User: An exposed tryptophan, just ahead of the active-site cysteines, stands out on this bacterial thioredoxin. I have an 82-residue minibinder aimed at the surface around it.

Target: MNEITDNTYKDELAVIQPVILDFWAPWCQPCHAIAPVVEAIAAKYQDRIKICKVNADDNPLLTVKYDVRGLPTLILIKNSRAIDRRVGLVSQTHIESMIDHHSPTAALDEVTHAI

Starting binder: QNEDDFTPEEYEFGRAMSRSMRRAREQGLPGPELLFQAMVEILTPLAAGDPAGMRAKIAEARAKLSPAYDPDLDEAEEFADR

Folding the sequences together gives this model.
């Protein structure tokens, strides 16, 4: 998964697919617990979303830009705008529901490529 | 808004925040999550040009955090003095 920084985020977010920003810090134990869930989602949604990690300790400008007040925070970016978020230790099902709610439909994603 | 660059003052505070979080990590200071939250809360009045608001958030942070963080809060207070 990509790590992005205060210096690289503009280029990393300039993509057509939705982006999830995973805000974390070394001192955040729930952040370490959610990491395997985020990896499973990255594998399942491989070409449909881009997942980027943000170390909140080292990237305070991104943390402030997205109003991150607690960790972990997952922010869904679409068309360069934050459109949804989940804060704290959330299940894979809840994260997938966030992604699917803002997609046309999960069942139609393969058909969308044909058009 | 979300696509705009930070002001010079916001950028300087962000770098101070990173230094404070690094110090907390390197020295094993207690409650780094509270320092993180405090620094985020100070940025709102800083961005608004509200030194009294900044001092209020700093005072709240002093009451919650270990005294070991007083140097970090002293640095944050310098931003309010500008």
């Amino acid at each position: 998964m990509n790590e992005i920084t205060d210096n690289t985020y503009k280029d990393e977010l300039a993509v057509i697919q939705p982006v999830i920003l995973d805000f974390w810090a070394p001192w955040c134990q729930p952040c370490h617990a959610i990491a395997p869930v985020v990896e499973a989602i990255a594998a399942k949604y491989q070409d449909r979303i881009k997942i980027c990690k943000v170390n909140a300790d080292d990237n305070p400008l991104l943390t402030v830009k997205y109003d991150v007040r607690g960790l972990p925070t997952l922010i869904l970016i679409k068309n360069s705008r934050a459109i949804d978020r989940r804060v704290g230790l959330v299940s894979q099902t809840h994260i997938e529901s966030m992604i699917d709610h803002h997609s046309p439909t999960a069942a139609l994603d393969e058909v969308t490529h044909a058009i | 808004q979300n696509e705009d660059d930070f002001t010079p003052e916001e950028y300087e505070f962000g770098r101070a925040m990173s230094r404070s979080m690094r110090r907390a990590r390197e020295q094993g200071l207690p409650g780094p999550e509270l320092l993180f939250q405090a620094m985020v809360e100070i940025l709102t009045p800083l961005a608004a040009g509200d030194p009294a608001g900044m001092r209020a958030k700093i005072a709240e942070a002093r009451a919650k955090l270990s005294p070991a963080y007083d140097p970090d809060l002293d640095e944050a207070e310098e931003f309010a003095d500008r």

How does the binder sit?

Reply: Everything I say about structure and binding comes from computation, not measurement. Two binder helices lie across the target's W27, its acidic D57 and D58, and its helix carrying P60, L61, T63 and V64. Each round is compared with the parent, the best design so far. Swapped residues are always the binder's, and those they touch are the target's.

User: The first round is F36Y with V40S. F36 rests against W27, A56, T63 and L71, and V40 against R69. What is the predicted effect on binding?

Reply: Decline. Y36 gains a hydrogen bond to T63 but loses L71, and S40 only grazes V64. The added polarity probably doesn't repay the lost nonpolar contact. The parent stays.

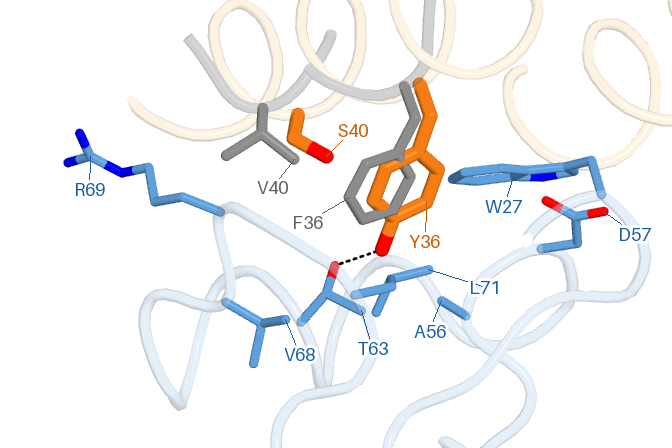
F36Y and V40S near target W27, T63, R69 and L71, with old side chains gray, new ones orange and target residues blue. Dashes in these pictures mark polar contacts in a single prediction; only those that persist from model to model count as bonds in the text.

User: P32 and E33 both lie against W27. Is P32I with E33K predicted to strengthen or weaken binding?

Reply: To strengthen it greatly, so both swaps carry forward. I32 and K33 still touch W27, while the binder's F6, V40 and L43 gain contacts with Y9, V64 and L61, respectively. Isoleucine and lysine's long carbon chain may cover the indole better, though their contributions can't be separated.

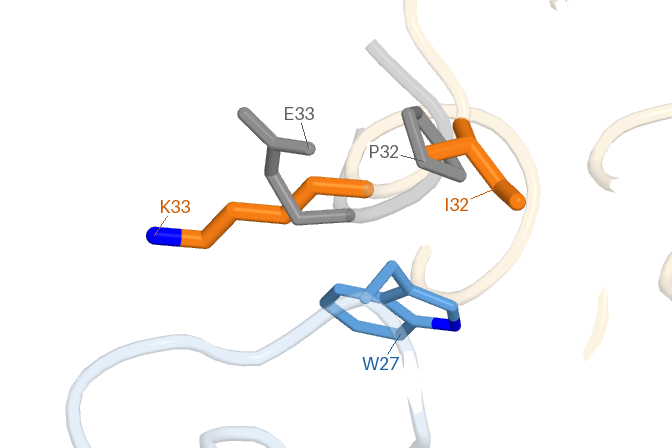
P32I and E33K beside target W27.

User: E10 touches L61, and F36 has its four partners. Does E10K with F36M strengthen predicted binding?

Reply: No, it gets much weaker. The binder's K10 still touches L61, but M36 keeps only W27 and L71 of the four. A flexible chain may fill this hollow less well than a ring, and the charge reversal could also cost.

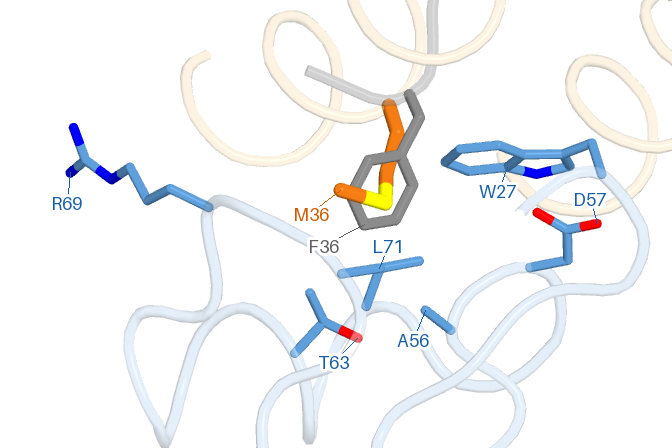
F36M among target W27, A56, T63 and L71.

User: F6 sits against Y9, L61 and K65, and S18 hydrogen-bonds to the backbone of D57. Would F6Y with S18D tighten the modelled grip?

Reply: No, it weakens it sharply, and no reliable binding arrangement emerges. With no new contacts to read, I can only suspect that an aspartate is repelled by D57, or that the tyrosine hydroxyl fits poorly.

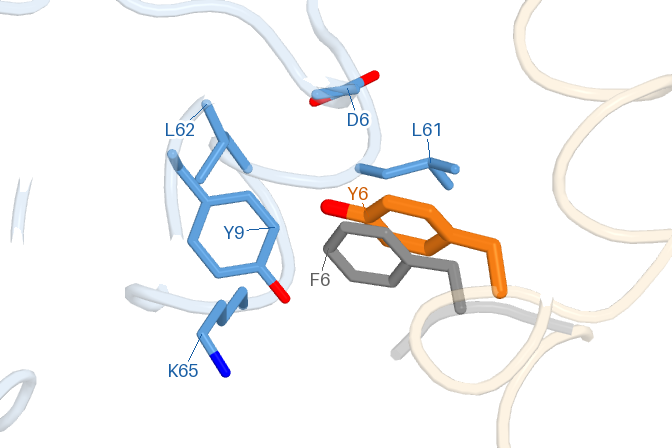
F6Y near target Y9, L61 and K65.

User: Next is D4S with F36K. D4 just brushes the target's K10, and F36 occupies its hollow. What is the prediction, in brief?

Reply: Steep decline. The binder shifts, and although the backbone of S4 hydrogen-bonds to Y9, K36 finds no lasting partner. The binder's M21 loses W27 and D57, and its R25 loses P26. A charge is probably unwelcome in that largely nonpolar hollow.

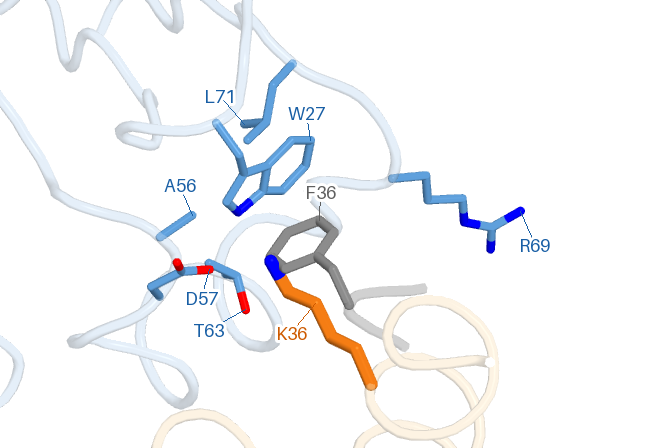
F36K with target W27, A56, T63 and L71.

User: Y11 leans on L61, while P45 has no lasting target contact. Should Y11E with P45E strengthen or weaken binding?

Reply: It is predicted to strengthen it, making this the new parent. E11 still touches L61, E45 stays off the target, and the binder's V40 loses V64. The contacts don't explain the gain, though removing a proline may steady the second helix.

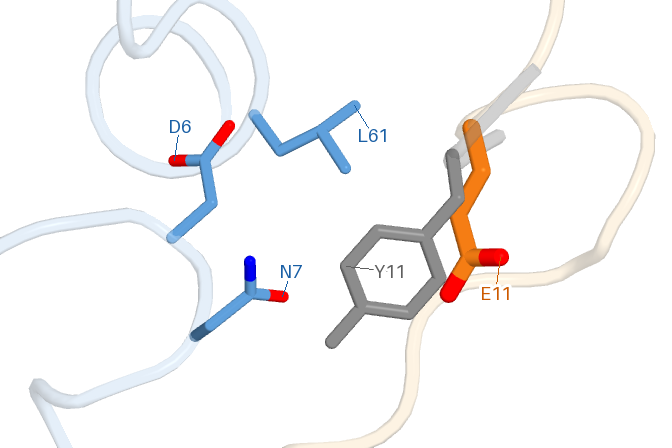
Y11E near target D6, N7 and L61.

User: G14 skims P60 and L61, and F36 spans W27, A56, T63 and L71. Does G14A with F36M improve computed binding?

Reply: No, it gets weaker. A14 settles against P60 and L61, but M36 again lacks A56 and T63. Elsewhere on the binder, Q37 and V40 gain contacts while E11 loses L61 and L43 loses P60. The gains apparently don't cover the losses.

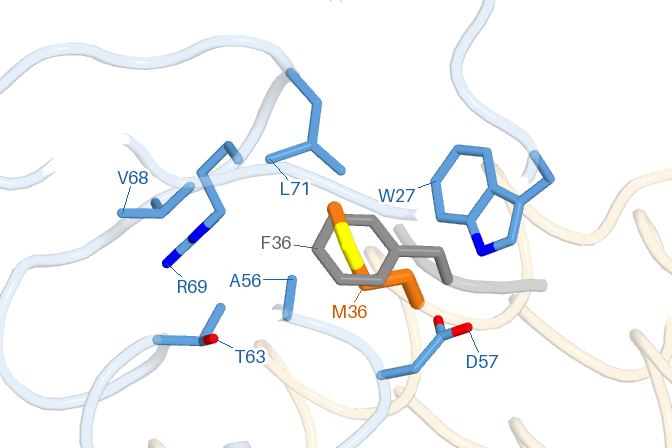
F36M beside target W27, A56, T63 and L71.

User: M17 touches P60, and L43 touches P60, L61 and V64. Would M17E with L43I strengthen the predicted hold?

Reply: No, it weakens it severely, leaving no trustworthy placement of the binder. Glutamate brings charge to a nonpolar patch, and isoleucine branches close to the backbone, so either might disrupt the fit around P60.

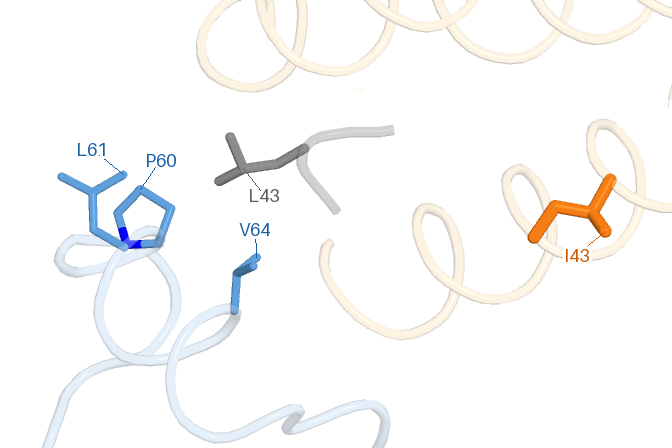
L43I laid onto the parent's pose, with target P60, L61 and V64.

User: Now M21F with L43M. M21 lies against W27 and D57, and L43 against P60, L61 and V64. A verdict on the predicted change?

Reply: Decline. F21 keeps only D57, and M43 only V64. The binder's F36 gains V68 and R69, but its R22 loses a salt bridge to D58. Both swaps remain hydrophobic, which suggests that shape matters too.

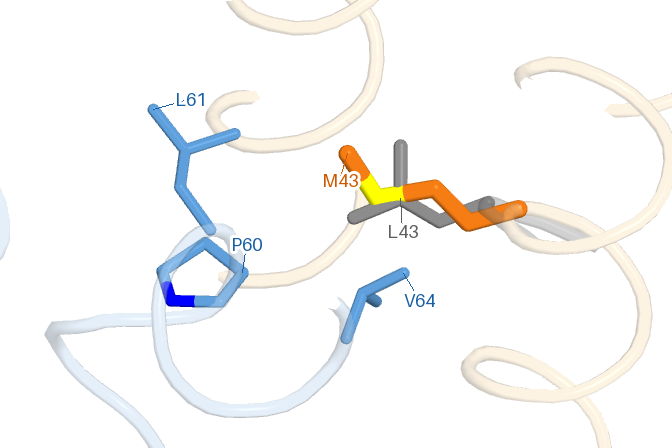
L43M near target P60, L61 and V64.

User: M17 rests on P60, and A47 has no consistent partner. Is M17F with A47R expected to strengthen or weaken binding?

Reply: Expected to strengthen it, and both swaps join the parent. F17 stays on P60, and R47 reaches V64. Aromatic rings pack well against proline, and arginine's long stem can cover a valine beyond alanine's reach, so either may help.

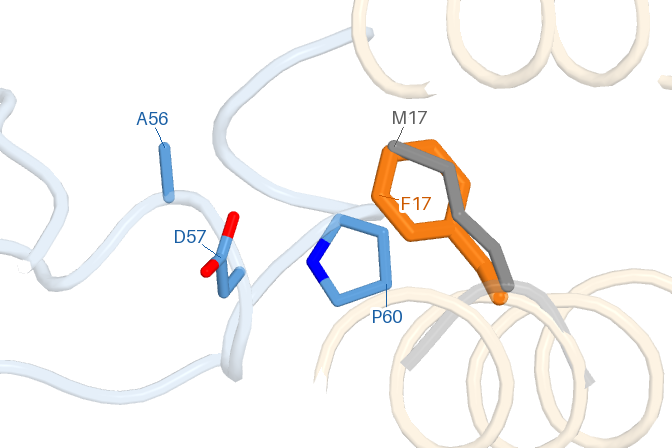
M17F near target A56, D57 and P60.

User: F36 holds its usual four partners, and T44 lightly brushes V64 and R69. Does F36I with T44S strengthen modelled binding?

Reply: No, it becomes far weaker. The binder shifts, I36 touches only D57, and S44 just grazes V64. Despite a few new contacts, the binder's F17 leaves P60 and its S18 loses the hydrogen bond. Isoleucine may be too short to span the hollow.

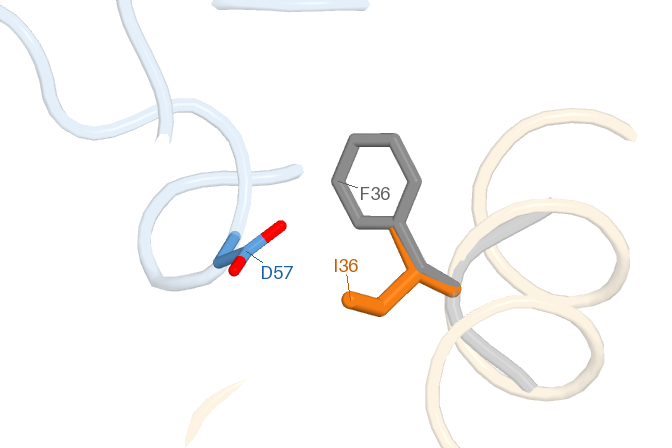
F36I near target D57, with the parent binder laid onto the new pose.

User: With F17 on P60 and F36 in the hollow, would F17Y plus F36M improve the predicted grip?

Reply: No, it stays roughly where it is, and so does the parent. Y17 keeps P60, touches D57 and hydrogen-bonds to the backbone of A56. M36 touches W27, R69 and L71. Tyrosine may offset a cost of methionine, but neither swap is tried alone.

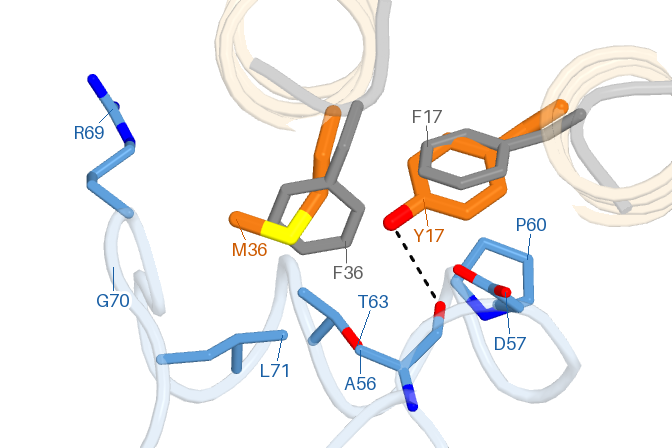
F36M and F17Y with target A56, D57, P60, R69 and L71.

User: D5 now forms a salt bridge with K65, and S66 has no regular contact. What effect is predicted for D5E with S66P?

Reply: None. Neither new residue holds on to the target, so the bridge is lost at no evident cost, perhaps because water competes for it. The swaps are not kept.

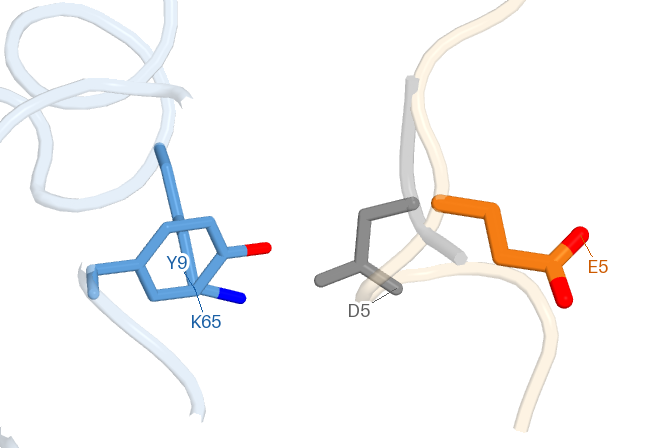
D5E near target Y9 and K65.

User: Neither S20 nor E75 stays in touch with the target. Is S20A with E75R predicted to strengthen or weaken binding?

Reply: Neither; predicted binding is about the same. Both new side chains also stay clear of the target, which probably explains it.

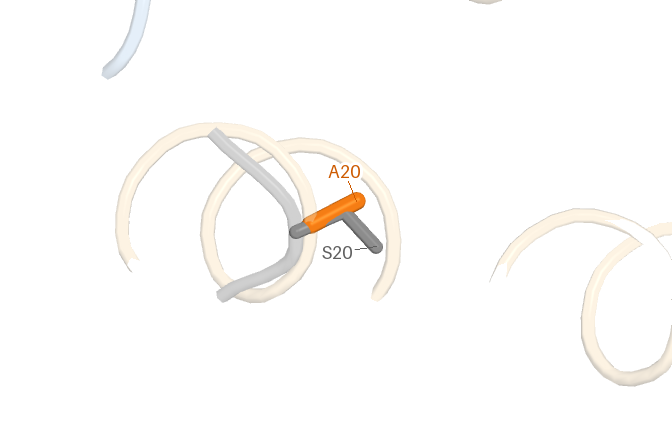
S20A, with no target residue close enough to draw.

User: D5 pairs with K65, and E10 only just reaches L61. Does D5E with E10D strengthen computed binding?

Reply: No, it stays about level. The bridge goes again, D10 still skims L61, and the binder's E11 loses L61. These contacts seem to carry little weight.

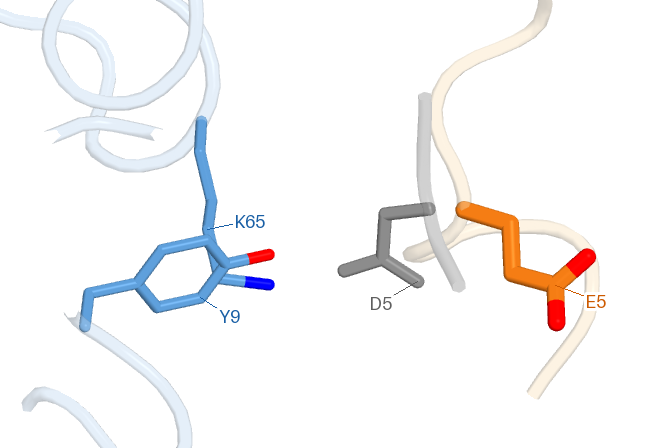
D5E beside target Y9 and K65.

User: The binder's Q27 and A48 make no lasting contacts. Would Q27E with A48R firm up the modelled grip?

Reply: No, it is essentially unchanged. Neither new charge finds a target partner, so there is presumably little to gain.

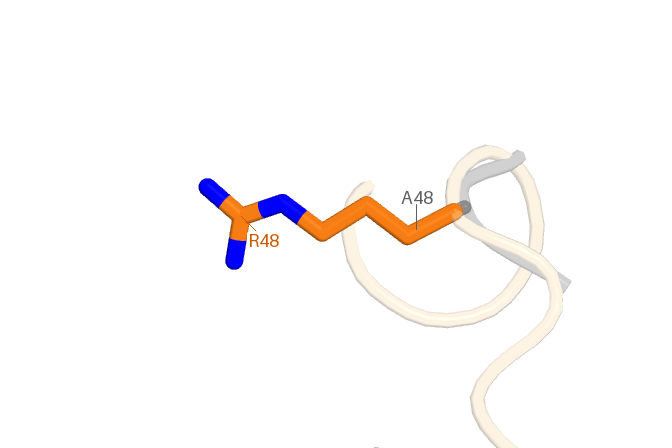
A48R, with no target residue near enough to show.

User: E3 grazes the target's K10, and the binder's K57 has no stable partner. What predicted effect does E3P with K57R have?

Reply: None. P3 grazes the same lysine and R57 stays free, so the interface hardly seems to notice.

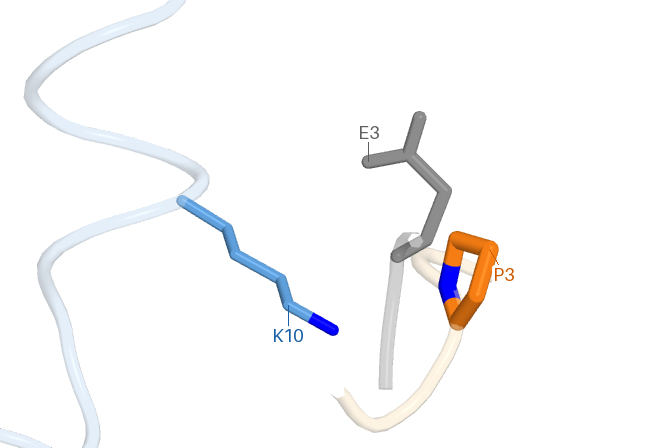
E3P near target K10.

User: F6 contacts Y9, L61 and K65, and K33 lies along W27. Is F6L with K33Y predicted to strengthen or weaken binding?

Reply: To weaken it greatly. L6 keeps only L61, while Y33 retains W27 and adds G70. Leucine's shorter reach is a plausible cause, though the tyrosine may share the blame.

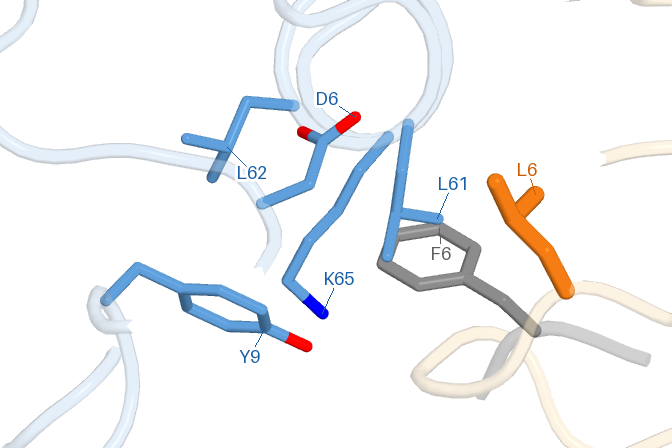
F6L near target Y9, L61 and K65.

User: Which design comes out best overall?

Reply: The one carrying Y11E, M17F, P32I, E33K, P45E and A47R. It is predicted to bind far better than the start, with a confidently modelled interface.

Final binder: QNEDDFTPEEEEFGRAFSRSMRRAREQGLPGIKLLFQAMVEILTELRAGDPAGMRAKIAEARAKLSPAYDPDLDEAEEFADR

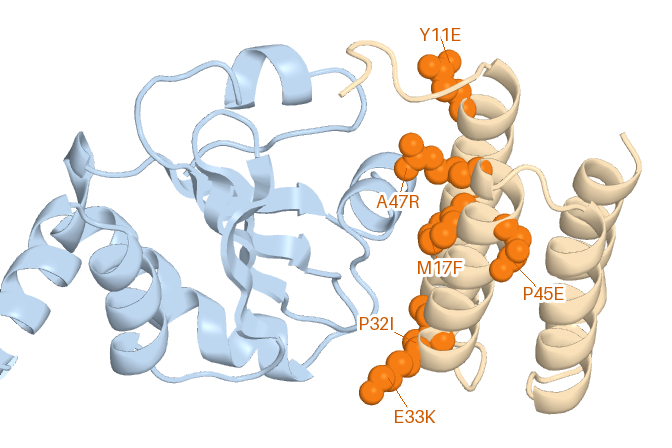
The final complex, with the target pale blue, the binder pale orange and side chains that differ from the start as orange spheres.

User: So what does this target want from a binder?

Reply: The predictions favor nonpolar cover for W27 and the helix from P60 to V64, though paired swaps leave individual credit uncertain. At the center, they favor the binder's F36, spanning the target's W27, A56, T63 and L71. Every round replacing it fares worse, except for methionine alongside Y17, which draws level.

Around W27 they favor the binder's M21, I32 and K33. Along the target's helix they favor an aromatic ring at binder position 17 on P60, L43 on P60 and V64, the long R47 on V64, and F6 reaching Y9, L61 and K65. Near D57, the best design keeps a small hydrogen-bonding S18 and a salt-bridging R25.

They argue against lysine or isoleucine at binder position 36, acids at 17 or 18, and reshaping the side chains at 6, 21 or 43. The binder's salt bridge from D5 appears dispensable, and most swaps away from the interface make little predicted difference.